# Minibinder mutations against a DUF3293 domain-containing protein

The target is a DUF3293 domain-containing protein from Shewanellaceae.

Target sequence: MNDSIETLWRFYKETEFLFTQILSSQLSFAIITAYNPCGEVLTACQNGLLDRKLQHEIHRLGLPYRAMIGTSHDRKHMEKSWAVVIDKAQAVKLGCQFNQNAIYYVEADCLHLIPCLVAKFDAHLGAFSPRVKLLLEFPDIG

Starting binder: INFPGLGLTNEDIIRSARFALAEQASKFTPEERAEIERAIDALKDVESKAEFNRRRRAILDAIFGR

Folding the sequences together gives this model.
Amino acid sequence: MNDSIETLWRFYKETEFLFTQILSSQLSFAIITAYNPCGEVLTACQNGLLDRKLQHEIHRLGLPYRAMIGTSHDRKHMEKSWAVVIDKAQAVKLGCQFNQNAIYYVEADCLHLIPCLVAKFDAHLGAFSPRVKLLLEFPDIG
Amino acid sequence: INFPGLGLTNEDIIRSARFALAEQASKFTPEERAEIERAIDALKDVESKAEFNRRRRAILDAIFGR
């Protein structure tokens, strides 16, 4: 039995997405963070450096992107993230490069949870848009 | 996404890899499966976190064809 991984995977299935600007519903894109690689707790400063490194890599690749926050429903776990117009295979490679357990991928408003470092299969999570919370500004996440 | 408040132990990761290999067993000959099982078991002896994660990624790539 694989209780810790199953608990983590179920938790990931309830993630919500904080944006300050509306995205087109016709876009296909990934949601990727550089925070807390391999699940290791890092300081706000260390995570900030990794976030900028991810942003620089996305920019170097010439990909359209937008800042956002992935959050647990109770907002106890928030990770600065990037919505990136990128194909799925390349998105997975990028998530693995930044040592992420998983990433999200959205196609025609269909949300998928895609494993990177965890031994799970892709999970279809239903519609993306109901999980979006549009804010005037991002909350402080540390 | 990592959400570190739900941390995984090395034992959790090893158990998960064994389960994944078992679910994918039909993709492999018995010899191929045994080779991956040995790589998973060897994780128990890895003290360096960087090396553990490097091997972890390689094992998952072998199982899932990543």

All structures, and all judgments of whether a mutation helps, harms or preserves binding, are computed rather than measured.

## The binder's terminal loops and helix 3

As far as binding the target goes, R66K is predicted to be detrimental. The binder's C-terminal arginine rests against target P115 and hydrogen-bonds to the backbone of target C116 and V118. Lysine keeps the charge but lacks the branched guanidinium group, which may be needed to bridge those sites. The mutant cannot be placed reliably on the target, and the starting design remains the incumbent.

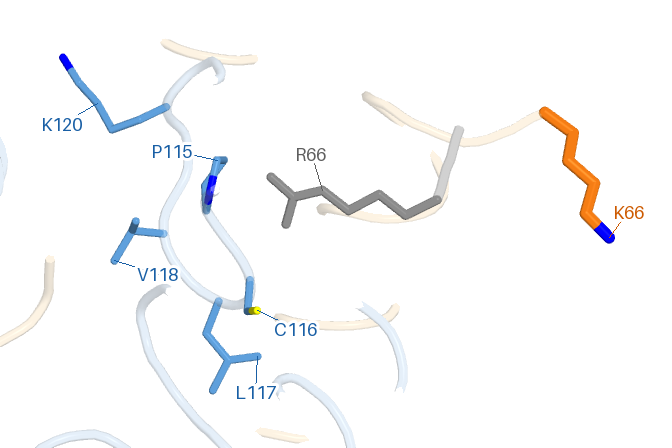
R66K laid onto the earlier pose near target P115, C116 and V118, with the old side chain gray, the new one orange and target residues blue. These views use one predicted model apiece and draw its polar contacts as dashes; the description keeps to bonds found in a majority of the models.

The L6G mutant is predicted to be affinity-enhancing and becomes the incumbent. In the binder's N-terminal loop, leucine lies against target L8 and F11, whereas glycine makes a backbone hydrogen bond with target G39. Binder P4 takes over the hydrophobic contacts. Glycine's flexibility plausibly lets the loop settle into a better arrangement.

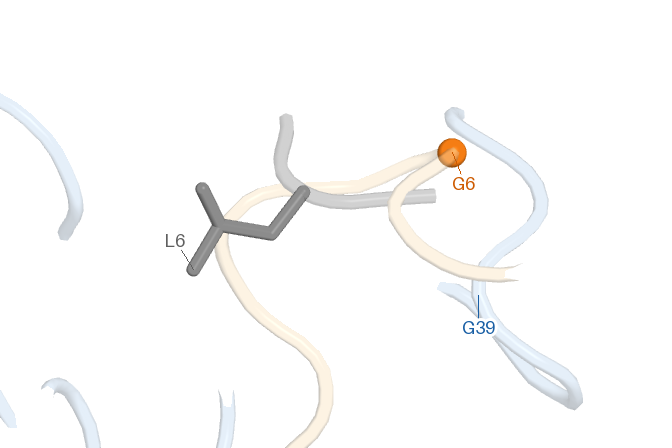
L6G beside target G39, with the old binder laid onto the new pose.

Together, I1P, N2A, P4G and L60F render the modelled binder far stickier toward the target, and all four are carried forward. P1 gives up isoleucine's backbone pairing with target N101 and A102, and sits against target Y12, T33 and Q100. A2 sheds asparagine's side-chain hydrogen bonds but keeps contact with target N36 and G39 and a backbone bond to target E79. G4 only grazes the surface, and binder G7 now pairs with target G39. On helix 3, F60 covers target L117 and V118, where leucine covered L117 and A119. No mutation can be credited alone, but an extensive hydrogen-bond network evidently does not guarantee the better prediction.

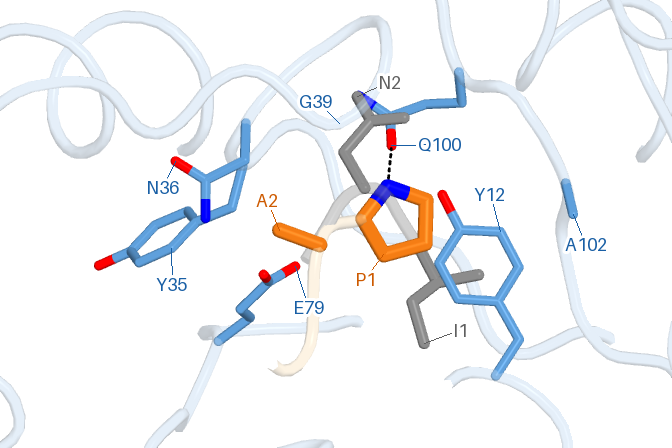
N2A and I1P among target Y12, N36, G39, E79 and Q100.

With G6N and F60L, the binder is expected to bind the target less readily, so the incumbent stays. Asparagine at loop position 6, like glycine, merely brushes target L8 and G39. L60 keeps target L117 and V118 and adds A119, but the backbone bond from binder L8 to target C38 disappears. Either reduced loop flexibility or the missing aromatic ring could be responsible.

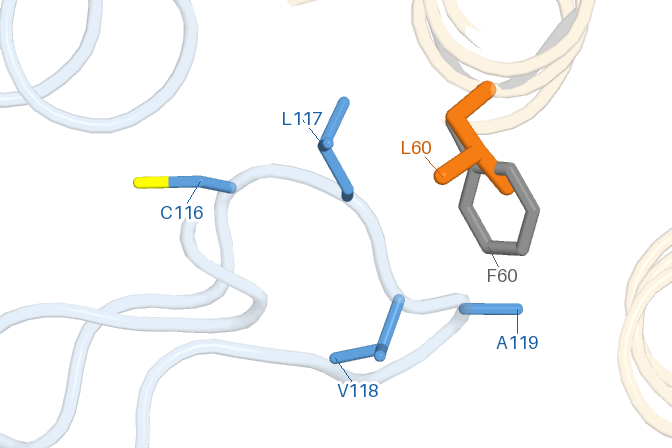
F60L near target L117, V118 and A119, with the old binder laid onto the new pose.

## The N-terminal loop and the start of helix 1

What F3V produces is far weaker predicted binding, and it is dropped. The binder's phenylalanine reaches target Y12, T15, G70, T71 and E79, and its backbone hydrogen-bonds to that glutamate. Valine meets only target F11 and Y12 and loses the bond. A short, branched side chain probably cannot fill the space the ring occupies.

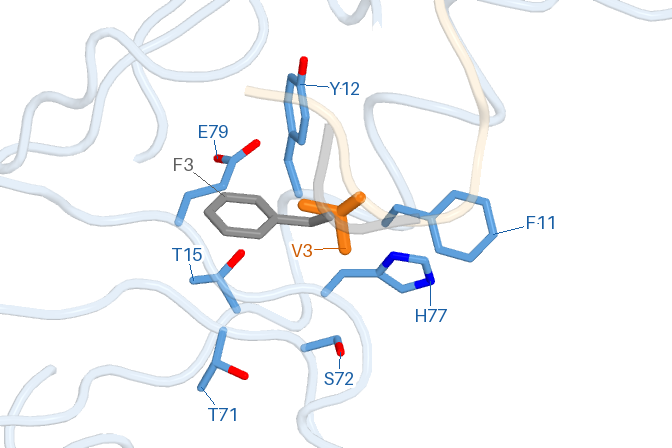
F3V among target F11, Y12, T15, T71 and E79.

Against the incumbent, G4V is predicted to leave a far poorer binder, so glycine stays. G4 only skims target F11 and H77, while valine packs against F11. That added contact does not explain the result. The loop may need a backbone shape that glycine adopts easily and valine resists.

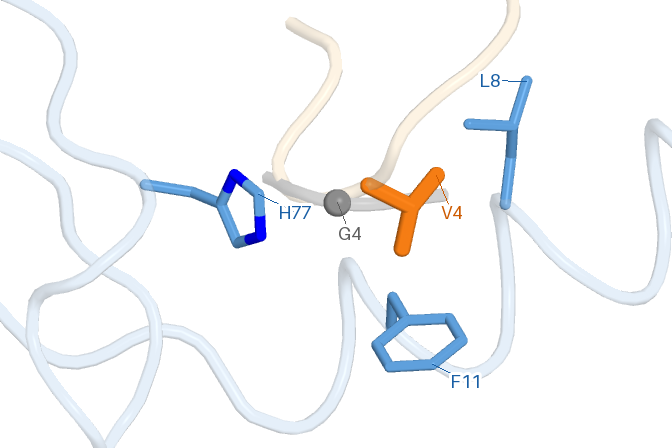
G4V beside target L8, F11 and H77.

For target binding, D12G is computed to be highly detrimental and is not kept. This helix 1 aspartate hydrogen-bonds to target S4, whereas glycine has only a glancing contact with target E40. The binder shifts, its L8 leaving target S4 and I5 while its E23 finds a salt bridge with target K53. The aspartate may hold the binder in register, and glycine may also loosen the helix.

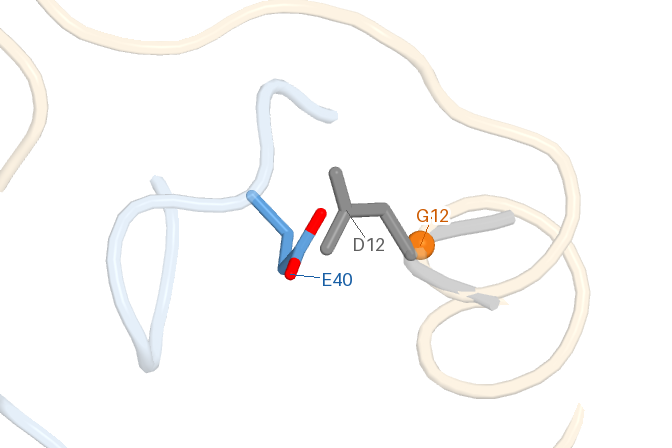
D12G near target E40, with the old binder laid onto the new pose.

The G5A mutant is classed as roughly affinity-preserving in the prediction, and the incumbent stands. The added methyl group turns this loop residue's light touch on target L8 and F11 into proper packing, while the bond between binder G7 and target G39 is lost. The two effects may cancel, or both may be minor.

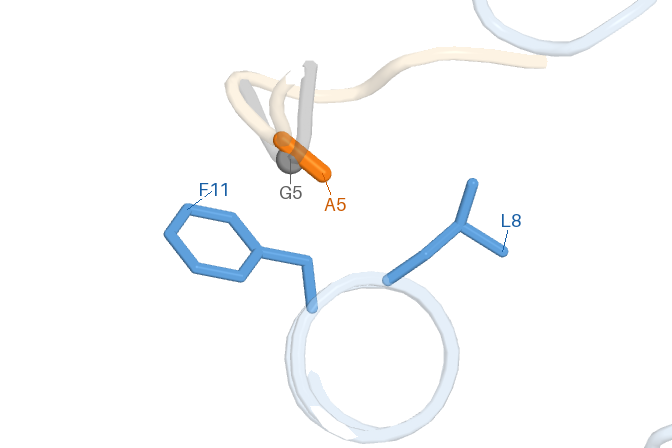
G5A beside target L8 and F11.

## Helices 1 and 3 and the flanking loops

Combining A2G, L8A, D12E and E23I makes the binder far less sticky in the model, and none is kept. A2G removes the methyl group beside target N36 and G39, and L8A trims a loop side chain that lies on target S4, I5 and L8. In helix 1, D12E lengthens the partner of target S4, and E23I replaces a residue that hardly reaches target F121. No dependable pose emerges, so the cause cannot be traced to particular contacts.

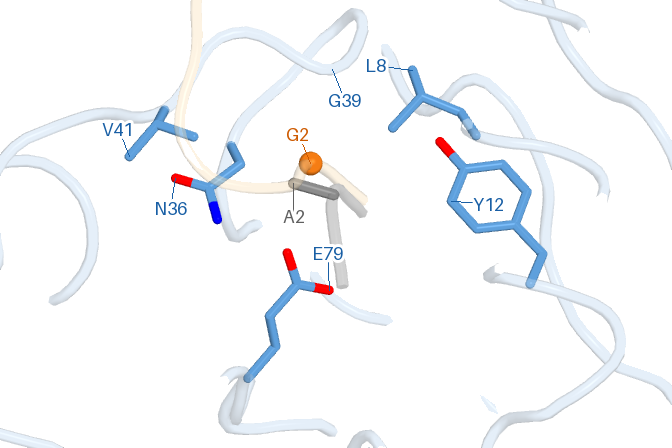
A2G among target N36, G39, V41 and E79.

Carrying D12K, A20L, F60A and R66M, the binder is predicted to bind far less readily, and the set is discarded. D12K reverses the charge beside target S4, and A20L adds bulk near target A119. F60A takes the ring off target L117 and V118, while R66M removes the hydrogen-bonding side chain next to target C116. Any of these could matter, and the mutant's placement is too uncertain to separate them.

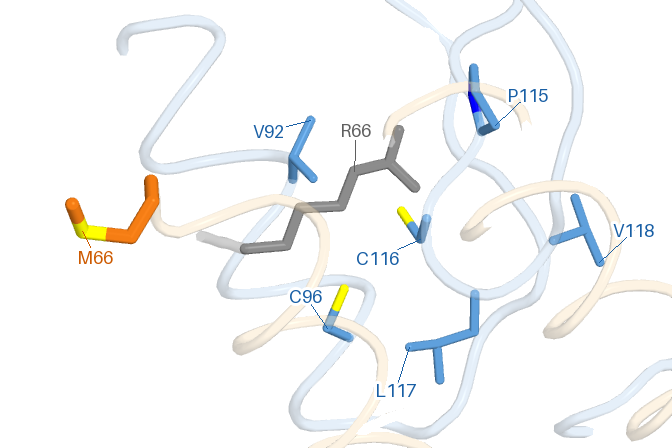
R66M laid onto the earlier pose near target V92, C96, P115 and C116.

R57L produces much weaker computed binding, so arginine stays. On helix 3, R57 hydrogen-bonds to target N99 and leans on target L117. Leucine keeps that packing and adds target C96, but cannot make the bond. The site appears to favor a long side chain with a polar tip over a purely hydrophobic one.

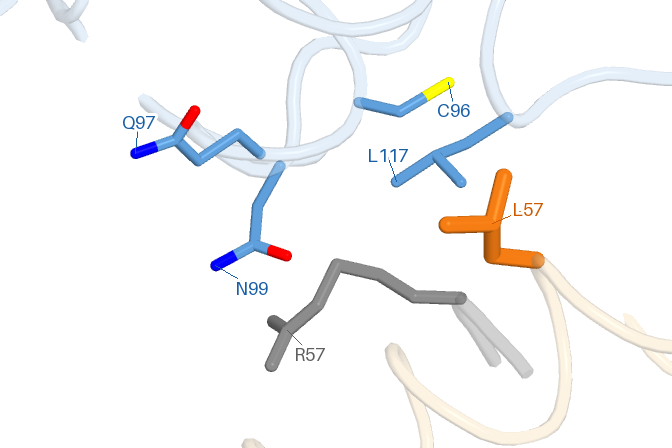
R57L among target C96, Q97, N99 and L117.

Relative to the incumbent, P1I, A2N, G6E and R57K are predicted to give a far poorer binder and are not adopted. The first two restore the starting residues, with their hydrogen bonds around target Q100 and N101. E6 pairs with the backbone of target G39 and touches V41. However, K57 lacks arginine's bond to target N99, and binder F3 stops packing against target Y12 and T15. These losses may outweigh the regained bonds, though none is isolated here.

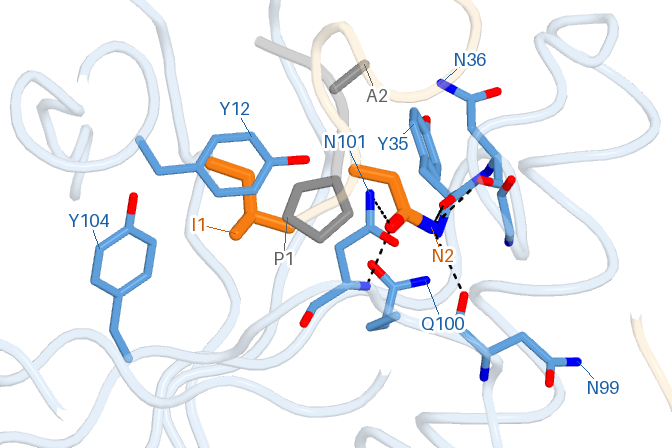
P1I and A2N among target Y12, N36, N99, Q100, N101 and Y104.

Where binding is concerned, A2L with G65Q is predicted to be strongly detrimental, and the incumbent holds. L2 keeps alanine's contacts and adds target V41, but binder G7 and L8 lose their backbone bonds to target G39 and C38. Near the C-terminus, G65 brushes target K93, while glutamine finds no lasting partner. The bulkier leucine may push the loop away, although an effect of G65Q cannot be excluded.

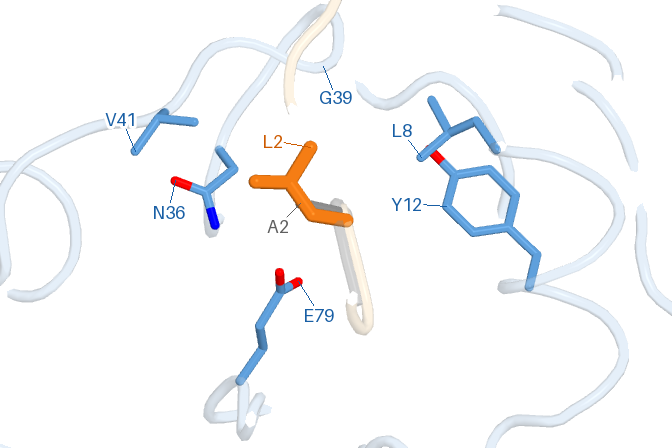
A2L among target N36, G39, V41 and E79.

The mutant combining F19Q and Q24A is modelled as affinity-enhancing and becomes the incumbent. Both positions lie in helix 1. Glutamine rests on target A119 as phenylalanine did, and position 24 has no stable contact before or after. Elsewhere, binder E23 gains packing on target F121, and binder R57 on target C96. The mutated residues' own contacts do not explain the gain, which may come from a small adjustment in how the helices sit.

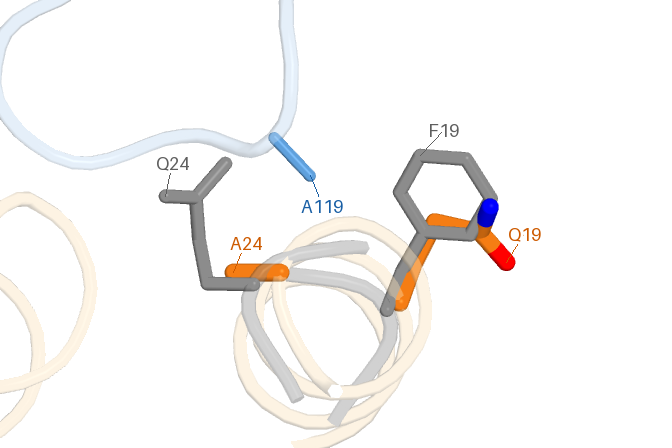
F19Q and Q24A with target A119.

R57S and F60W together leave the modelled binder much less sticky, and neither is kept. Serine loses arginine's contacts with target C96, N99 and L117. Tryptophan meets target P115, V118 and A119 but no longer L117, and binder R56 loses its hydrogen bond to target N101. The outcome fits the earlier cost of replacing R57, though the larger ring may also contribute.

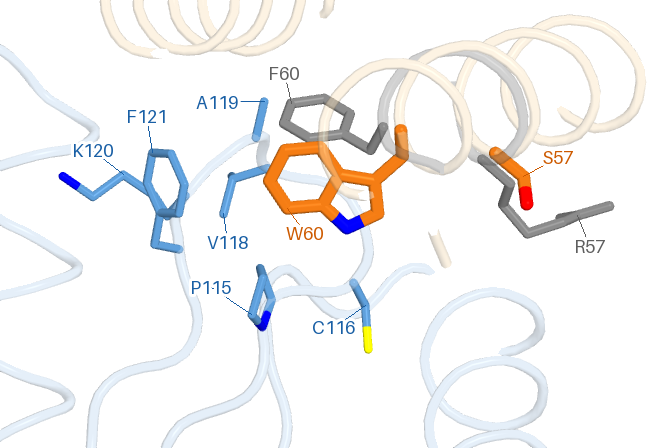
F60W and R57S near target P115, V118 and A119, with the old binder laid onto the new pose.

## The aromatic site of the N-terminal loop

With F3V made in the current incumbent, the binder is expected to bind less readily, so phenylalanine stays. Valine touches target L8 and F11, giving up the ring's contacts with target Y12, T15, G70 and T71 and the backbone bond to target E79. A loss in both backgrounds suggests that this site needs reach as well as hydrophobicity.

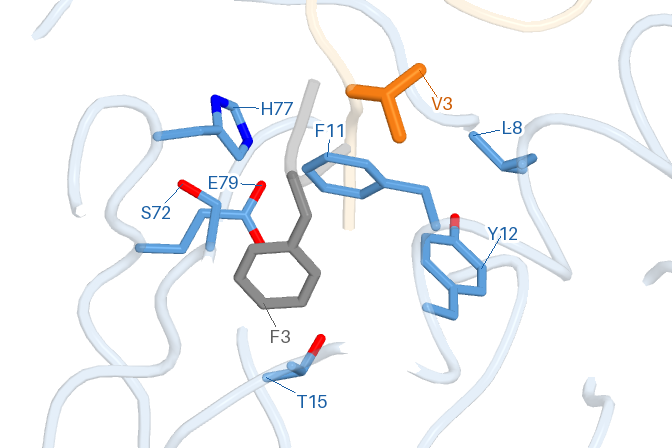
F3V among target L8, F11, Y12, T15 and E79.

## The whole interface

The best design carries I1P, N2A, P4G, L6G, F19Q, Q24A and L60F. It is predicted to bind far better than the start, and its interface is modelled with confidence.

Final binder: PAFGGGGLTNEDIIRSARQALAEAASKFTPEERAEIERAIDALKDVESKAEFNRRRRAIFDAIFGR

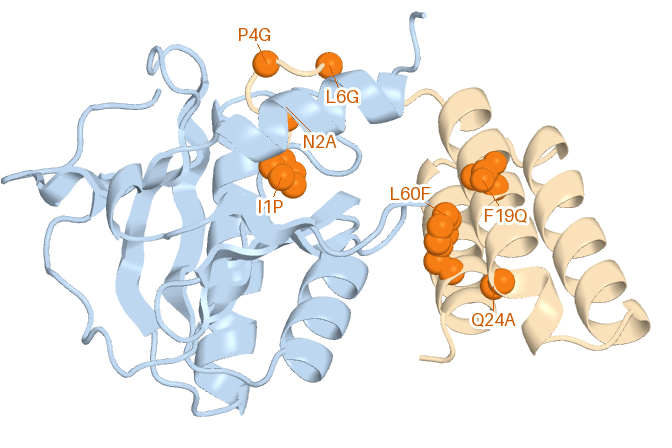
The final complex, with the target pale blue, the binder pale orange and side chains that differ from the start as orange spheres.

In the binder's N-terminal loop, the predictions favor phenylalanine at position 3, reaching target Y12, T15, G70 and T71, with glycines at 4 and 6. Position 5 accepts glycine or alanine. Proline at 1, alanine at 2 and leucine at 8 also line the interface, though the evidence for them comes from combined mutations. In helix 1, the predictions favor aspartate at 12 to bond with target S4, and Q19 and A24 as a pair.

Around target C96, N99 and P115 to V118, the predictions favor binder arginines at 57 and 66, which both pack and donate hydrogen bonds. Phenylalanine at 60 appears to suit target L117 and V118, but is never varied alone. Binder K49, N53 and R56 contact target E40, N99 and N101 respectively, and remain untested.

The predictions argue against valine at binder position 3 or 4, glycine at 12, leucine at 57 and lysine at 66, and less certainly against bulk at 2. Added hydrophobic contact does not seem to pay when it restricts the loop or replaces a well-placed polar group.